# Minibinder variants against a DUF2853 domain-containing protein

The binder covered a largely helical surface of a DUF2853 domain-containing protein from Rhodobacterales, where nonpolar side chains lay among glutamates and arginines beside a short loop. All structures and binding outcomes described here were computed, and none was measured.

Target sequence: MPKRNVLIARYAADLREKCGIEPDMDLLTEVTIAVGPAIYHSETAIVSAETQGELAKIKNNFLIRKLGLPDGPELMEAIDAAIETYGRSEPQKYRAVLYYMLVREFGKESLYA

Starting minibinder (74 residues): MSIENLSAEELRRILKEGKFLGLFGYLRFLRLLIERGDFEGIEEIRRRAEEAGISPEEFQRAVEVYLERYRRAQ

Folding the sequences together gives this model.
């Protein structure tokens, strides 16, 4: 299995090349750590945008529970916007990259300081 | 999703009402306005992004990458 730092370099490349974002490497590192061991297995490291239950889990378990956001239509809209920015046809949308984008989208960087 | 079917007028109203958006939300609204032929909204989107703390350079870089990928998917 690739080491965490190798995976973080892949995530940074995706942010630069697919999303047009120069990543904050400290934030990306902390978000990746917070995702945890899921990054090491393709079934959990890659988000399936076609699976409605998976997107709802991101809303409930990450945005609401971890980031402390109130439920509302803007949560799923932001998840969809992040997926679109990454590229709907991109076959390997990494969970850590999407989570990084969502932390920034909702201004929750301080939780990862 | 819910905003994909809104008219350009409805999308611009949401922007003016100050709905919570970050960079990716603004990029999505930009695409939707372009698809509807409403190019006048670009300056409003840029201004809103800057008010939200997104530098003009960051916004322009993301727009260029996003629109290039969108054109290739056509």
């Amino acid at each position: 299995m690739p080491k965490r730092n190798v995976l973080i370099a892949r995530y940074a490349a995706d942010l630069r090349e697919k999303c047009g974002i120069e990543p904050d490497m400290d934030l990306l590192t902390e978000v990746t750590i917070a995702v945890g061991p899921a990054i090491y297995h393709s079934e959990t490291a890659i988000v399936s945008a076609e699976t409605q239950g998976e997107l709802a889990k991101i809303k409930n378990n990450f945005l609401i529970r971890k980031l402390g956001l109130p439920d509302g239509p803007e949560l799923m809209e932001a998840i969809d916007a992040a997926i679109e920015t990454y590229g709907r046809s991109e076959p390997q949308k990494y969970r850590a990259v999407l989570y990084y984008m969502l932390v920034r989208e909702f201004g929750k960087e301080s939780l990862y300081a | 999703m819910s905003i994909e079917n809104l008219s350009a007028e409805e999308l611009r109203r949401i922007l003016k009402e100050g709905k919570f958006l970050g960079l990716f939300g603004y990029l999505r609204f930009l695409r939707l306005l372009i698809e509807r032929g409403d190019f006048e909204g670009i300056e409003e989107i840029r201004r809103r992004a800057e008010e939200a703390g997104i530098s003009p350079e960051e916004f322009q870089r993301a727009v260029e990458v996003y629109l290039e990928r969108y054109r290739r998917a056509q």

Each candidate was compared with its template, the best design up to that point. Residues belong to the binder unless assigned to the target.

## Candidate 1

Leu23→Ala/Glu58→Asp/Arg69→Glu altered residues that respectively packed against target Ile21, paired with target Arg104, and hydrogen-bonded to the target backbone at Lys18, Glu84 and Thr85. In the prediction, the combination seemed highly unfavorable to binding. No reliable pose emerged, perhaps partly because glutamate cannot donate hydrogen bonds to backbone carbonyls.

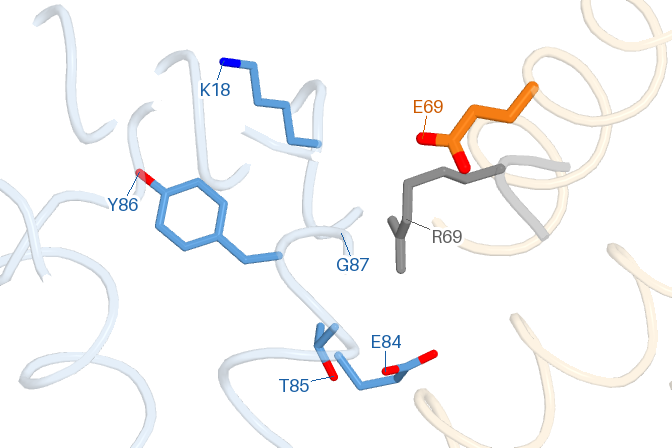
Arg69→Glu near target Lys18, Glu84 and Thr85, with the old side chain gray, the new one orange and target residues blue. Dashes in these pictures mark polar contacts in a single prediction; the text counts only contacts that most of the models share.

## Candidate 2

Phe20→Met/Gly25→Arg/Arg31→Asn replaced a ring against target Glu105 and Phe106, a glycine backbone-bonded to target Glu105, and a salt-bridge partner of target Glu84. So edited, the binder was predicted to bind much less strongly. Its placement was uncertain; crowding at position 25 or the missing charge at 31 may have contributed.

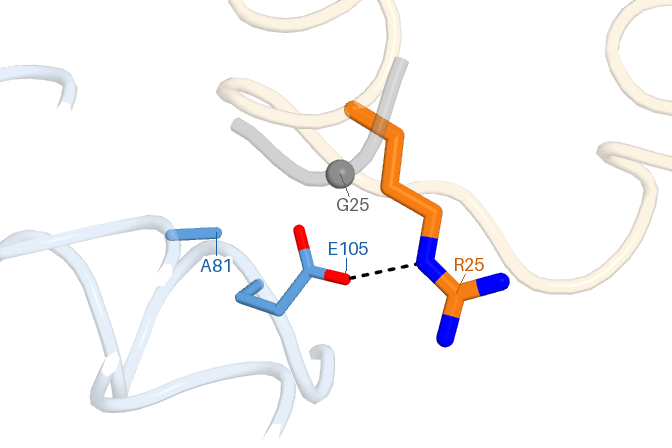
Gly25→Arg near target Ala81 and Glu105.

## Candidate 3

Phe20→Pro/Leu23→Tyr changed the ring against target Glu105 and Phe106 and the leucine against target Ile21. This yielded a binder predicted to grip more firmly, which became the template. Pro20 made no lasting contact, while Tyr23 lay against target Ile21 and Arg104, and Tyr66 gained a hydrogen bond to the target's Cys19 backbone. Better seating along the target loop may explain the gain.

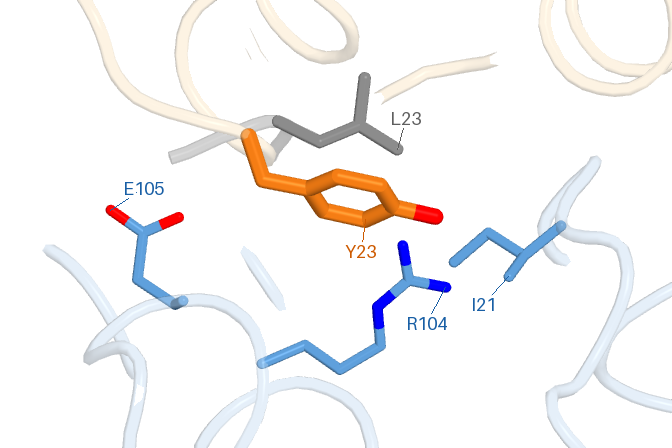
Leu23→Tyr near target Ile21, Arg104 and Glu105.

## Candidate 4

Tyr66→Thr shortened the side chain bonded to the target's Cys19 backbone. It rendered the binder far less potent in predicted binding. No dependable pose remained, suggesting that threonine's hydroxyl could not match tyrosine's reach.

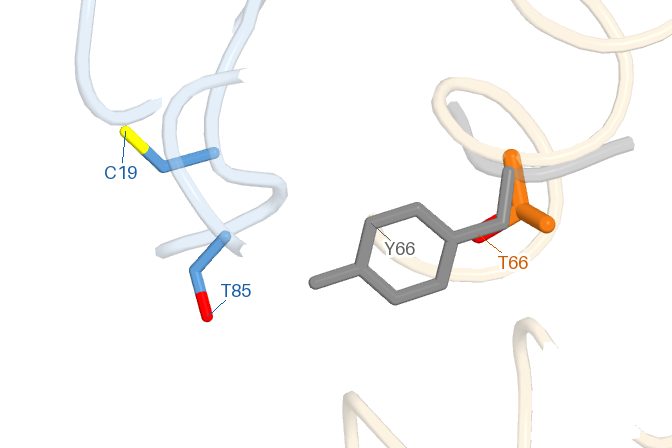
Tyr66→Thr near target Cys19 and Thr85.

## Candidate 5

Arg61→Lys replaced an arginine that paired with target Glu22 and touched target Gly20 and Arg16. The candidate was expected to bind more avidly and became the template. Lys61 paired with target Glu17 instead, possibly easing repulsion from target Arg16, and Arg31 gained a hydrogen bond to target Thr85.

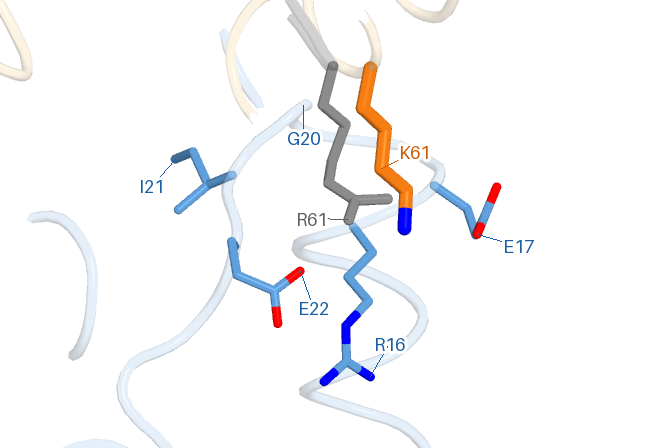
Arg61→Lys near target Arg16, Glu17 and Glu22.

## Candidate 6

Glu4→Arg/Ile45→Ala/Lys61→Arg changed a glutamate against target Ala81, an isoleucine without steady target contact, and the partner of target Glu17. The set appeared favorable to modelled binding and was carried forward. Arg4 and Arg31 formed salt bridges with target Glu84, while Arg61 returned to target Glu22. Better charge matching at position 4 plausibly helped, although it was not tested alone.

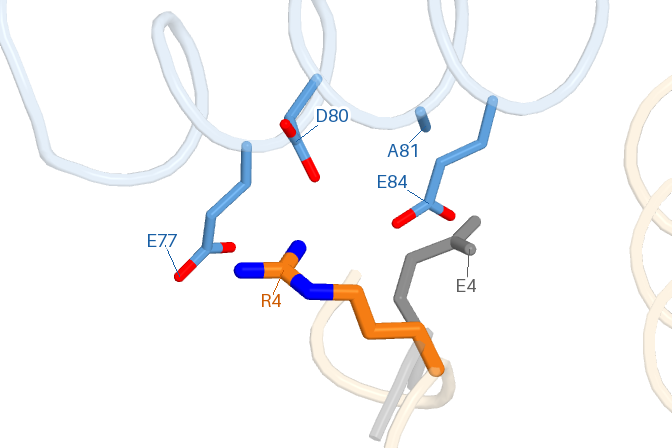
Glu4→Arg near target Asp80, Ala81 and Glu84.

## Candidate 7

Phe24→Ile/Arg28→Asn/Arg61→Val replaced a ring against target Ile21, Met101 and Arg104, an arginine grazing target Ala81 and Glu105, and the partner of target Glu22. The resulting binder had a much weaker predicted grip. Ile24 still reached target Met101 and Asn28 hydrogen-bonded to target Thr85, but Val61 only brushed the target loop. The new contacts apparently could not offset losing the ring and salt bridge.

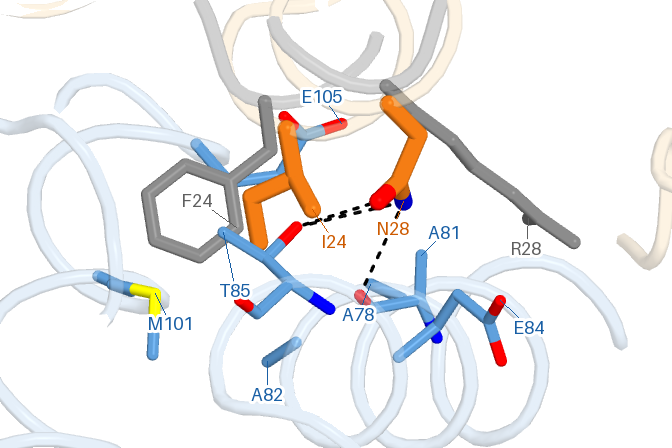
Phe24→Ile/Arg28→Asn near target Ala81, Thr85 and Met101, with the old binder overlaid on the new pose.

## Candidate 8

Tyr23→Arg replaced a ring that bonded to the target's Glu22 backbone and rested on target Arg104. The mutation made the binder far less potent in computed binding. It could not be placed reliably, possibly because Arg23 repelled target Arg104.

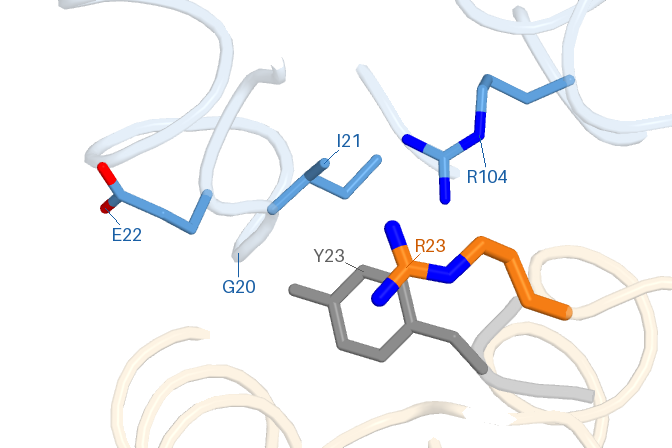
Tyr23→Arg near target Glu22 and Arg104.

## Candidate 9

Arg4→Glu/Tyr23→Leu/Val65→Ile altered the partner of target Glu84, the ring beside target Glu22 and Arg104, and a valine against target Glu17, Lys18 and Gly20. This candidate was expected to bind much less avidly. Leu23 touched target Ile21, Ile65 kept only target Lys18, and Glu4 approached target Glu84. Charge repulsion and a poorer fit at position 65 were plausible causes.

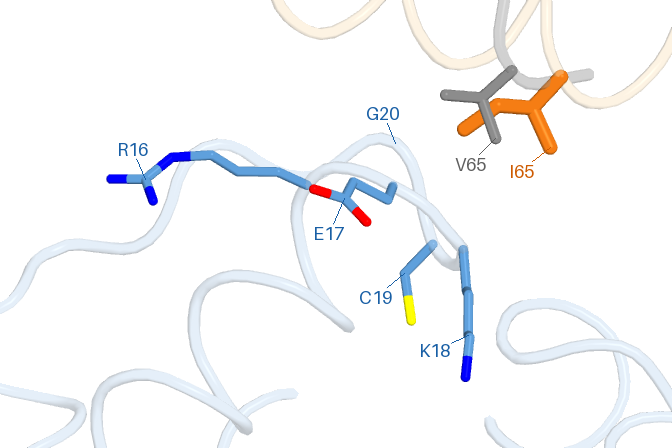
Val65→Ile near target Glu17, Lys18 and Gly20.

## Candidate 10

Phe24→Gln/Tyr66→Leu removed one ring contacting target Ile21, Met101 and Arg104 and another contacting target Cys19 and Gly20. The pair seemed strongly unfavorable to predicted binding. No convincing pose formed, perhaps because glutamine suits nonpolar packing poorly and leucine lacks a hydrogen-bonding hydroxyl.

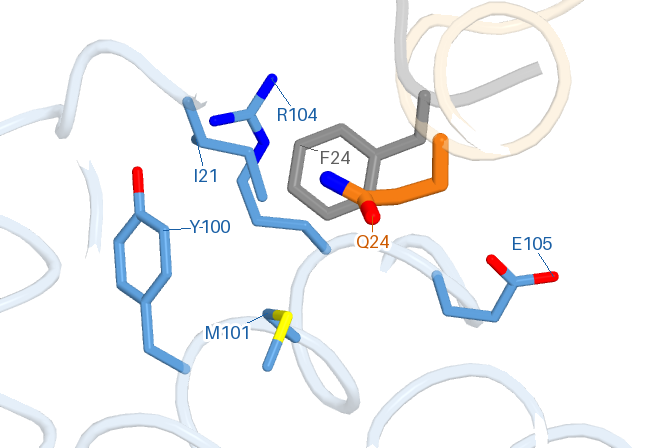
Phe24→Gln near target Ile21, Met101 and Arg104, with the variant overlaid on the earlier pose.

## Candidate 11

Ile14→Arg/Tyr23→Leu/Tyr26→Ile changed the ring beside target Glu22 and Arg104, along with positions 14 and 26, which lacked steady target contacts. With these mutations, the binder was predicted to bind much more strongly, and it became the template.

Leu23 rested on target Arg104 and bonded through its backbone to target Glu105. Phe24 left target Ile21 and Arg104 for target Ala78, Ala81 and Ala82, whose small side chains could make room for a ring. Arg14 and Ile26 stayed off the interface and may have acted through the binder's own packing, but no mutation could be credited individually.

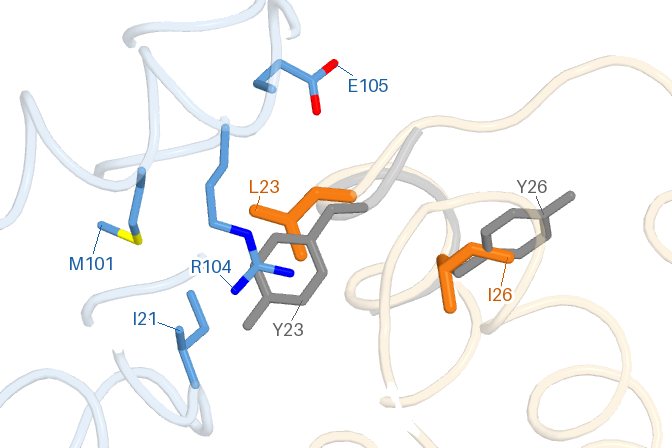
Tyr23→Leu/Tyr26→Ile near target Ile21, Arg104 and Glu105, with the old binder overlaid on the new pose.

## Candidate 12

Phe24→His/Glu58→Arg/Val65→Arg replaced the ring on the target's alanine patch, the salt-bridge partner of target Arg104, and the valine against target Glu17, Lys18 and Gly20. This gave a binder computed to grip far less firmly. Its pose was unresolved; added polarity at 24, charge reversal at 58 and bulk at 65 could each have interfered.

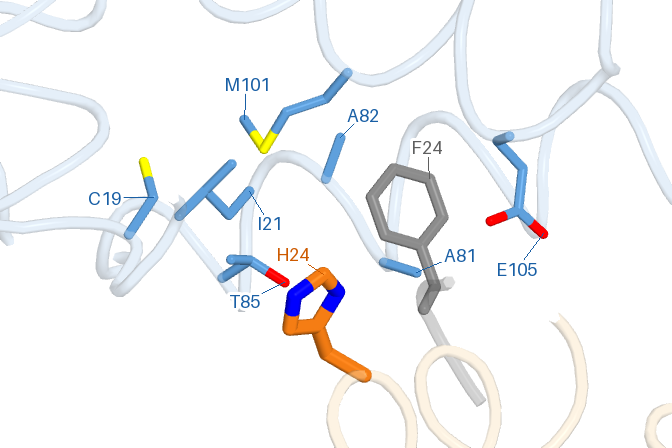
Phe24→His near target Ala81, Ala82 and Met101.

## Candidate 13

Leu23→Val/Arg28→Trp/Glu58→His changed the leucine against target Arg104 and the respective salt-bridge partners of target Glu84 and Arg104. Predicted binding potency fell sharply. Val23 only grazed target Arg104, Trp28 touched target Ala81, and His58 bonded to the target's Gly20 and Glu22 backbone. The missing salt bridges and the departure of Phe24 from the target alanines probably both mattered.

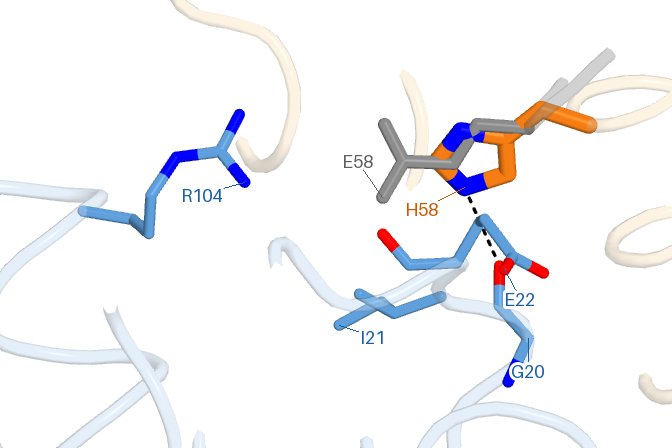
Glu58→His near target Gly20, Glu22 and Arg104.

## Candidate 14

Ala8→Pro/Leu23→Ala/Leu27→Tyr altered a helical alanine outside the interface and leucines against target Arg104 and Ile21, respectively. The candidate was expected to bind far less avidly. No trustworthy pose was obtained. Proline may have disturbed the first helix, while the other mutations may have left a gap at 23 and crowding at 27.

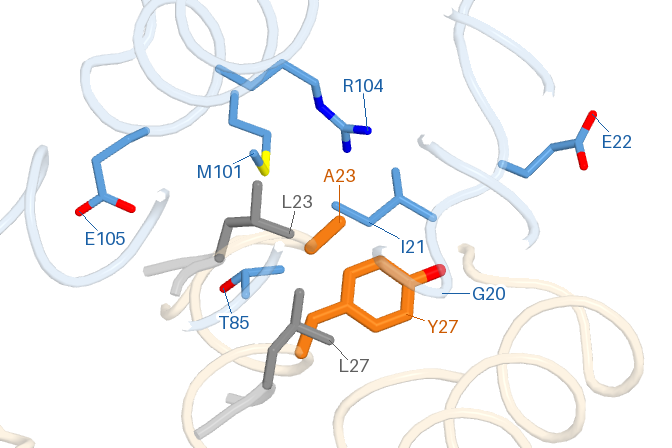
Leu23→Ala/Leu27→Tyr near target Ile21, Met101 and Arg104.

## Candidate 15

Asn5→Asp/Ile26→Val/Gly41→Ala involved only residues without persistent target contacts. In the template, the set appeared highly unfavorable to computed binding. The new residues also stayed off the target, so contacts did not explain the result.

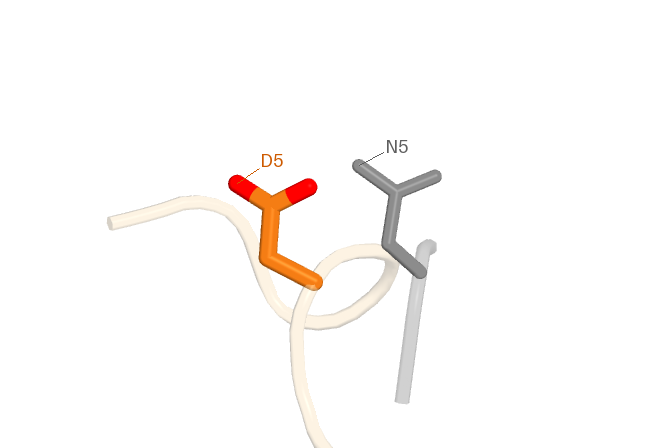
Asn5→Asp, with no target residue close enough to draw.

## Candidate 16

Glu58→His replaced a glutamate that lay against target Ile21 and Glu22, bonded to the latter's backbone, and paired with target Arg104. With this mutation alone, the binder was predicted to bind much less strongly. The pose shifted: His58 bonded to the target's Cys19 backbone, Phe24 lost target Ala78 and Leu102, and Leu27 lost target Ile21. The glutamate probably helped hold the interface in register.

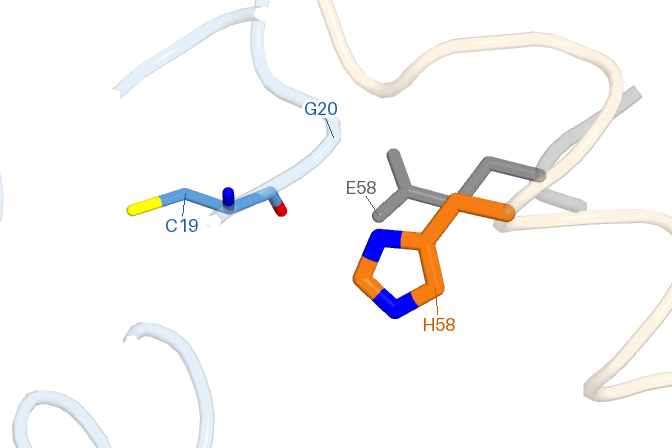
Glu58→His near target Cys19 and Gly20, with the old binder overlaid on the new pose.

## Candidate 17

Arg28→Tyr/Tyr66→Ile replaced the partner of target Glu84 and the ring bonded to the target's Cys19 backbone. The pair yielded a much looser predicted grip. No clear pose emerged, plausibly because neither replacement could reproduce the original salt bridge or hydrogen bond.

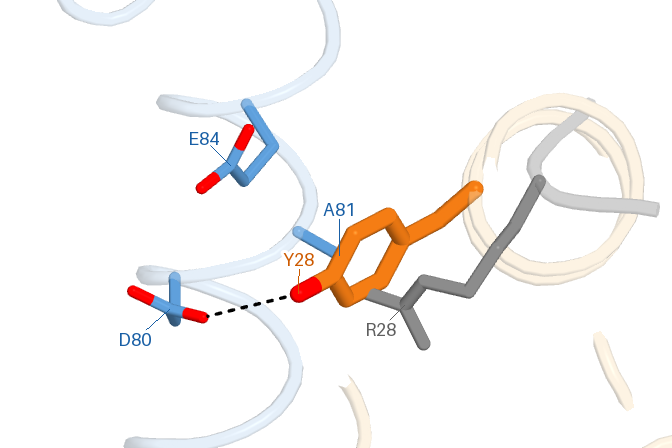
Arg28→Tyr near target Asp80, Ala81 and Glu84.

## Overall design and target preferences

Candidate 11 ranked best, with predicted binding far stronger than that of the start. Its net mutations were Glu4→Arg/Ile14→Arg/Phe20→Pro/Tyr26→Ile/Ile45→Ala.

Final sequence: MSIRNLSAEELRRRLKEGKPLGLFGILRFLRLLIERGDFEGIEEARRRAEEAGISPEEFQRAVEVYLERYRRAQ

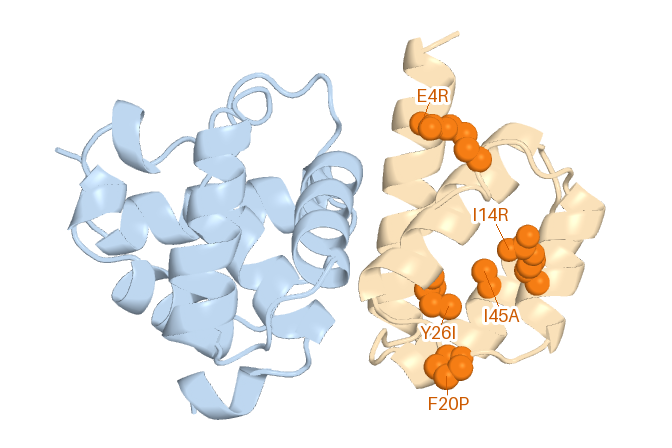
The final complex, with the target pale blue, the binder pale orange and side chains differing from the start as orange spheres.

On the binder's second helix, the predictions favored a nonpolar center: Phe24 against target Ala78, Ala81, Ala82, Met101 and Leu102, flanked by Leu23 on target Arg104 and Leu27 on target Ile21. Tyrosine also served at 23 in earlier templates. Positive side chains at 28 and 31, and possibly at 4, suited target Glu84.

On the fourth helix, they favored Glu58 paired with target Arg104, a basic residue at 61 for target Glu17 or Glu22, compact Val65, and long hydrogen-bond donors, Tyr66 and Arg69, reaching the target backbone.

Single mutations argued most directly against arginine at 23, histidine at 58 and threonine at 66. Small residues at 23 and replacements for Phe24 also accompanied weaker predicted binding, though they were tested only in combinations. Even positions outside the interface could not be assumed safe to change.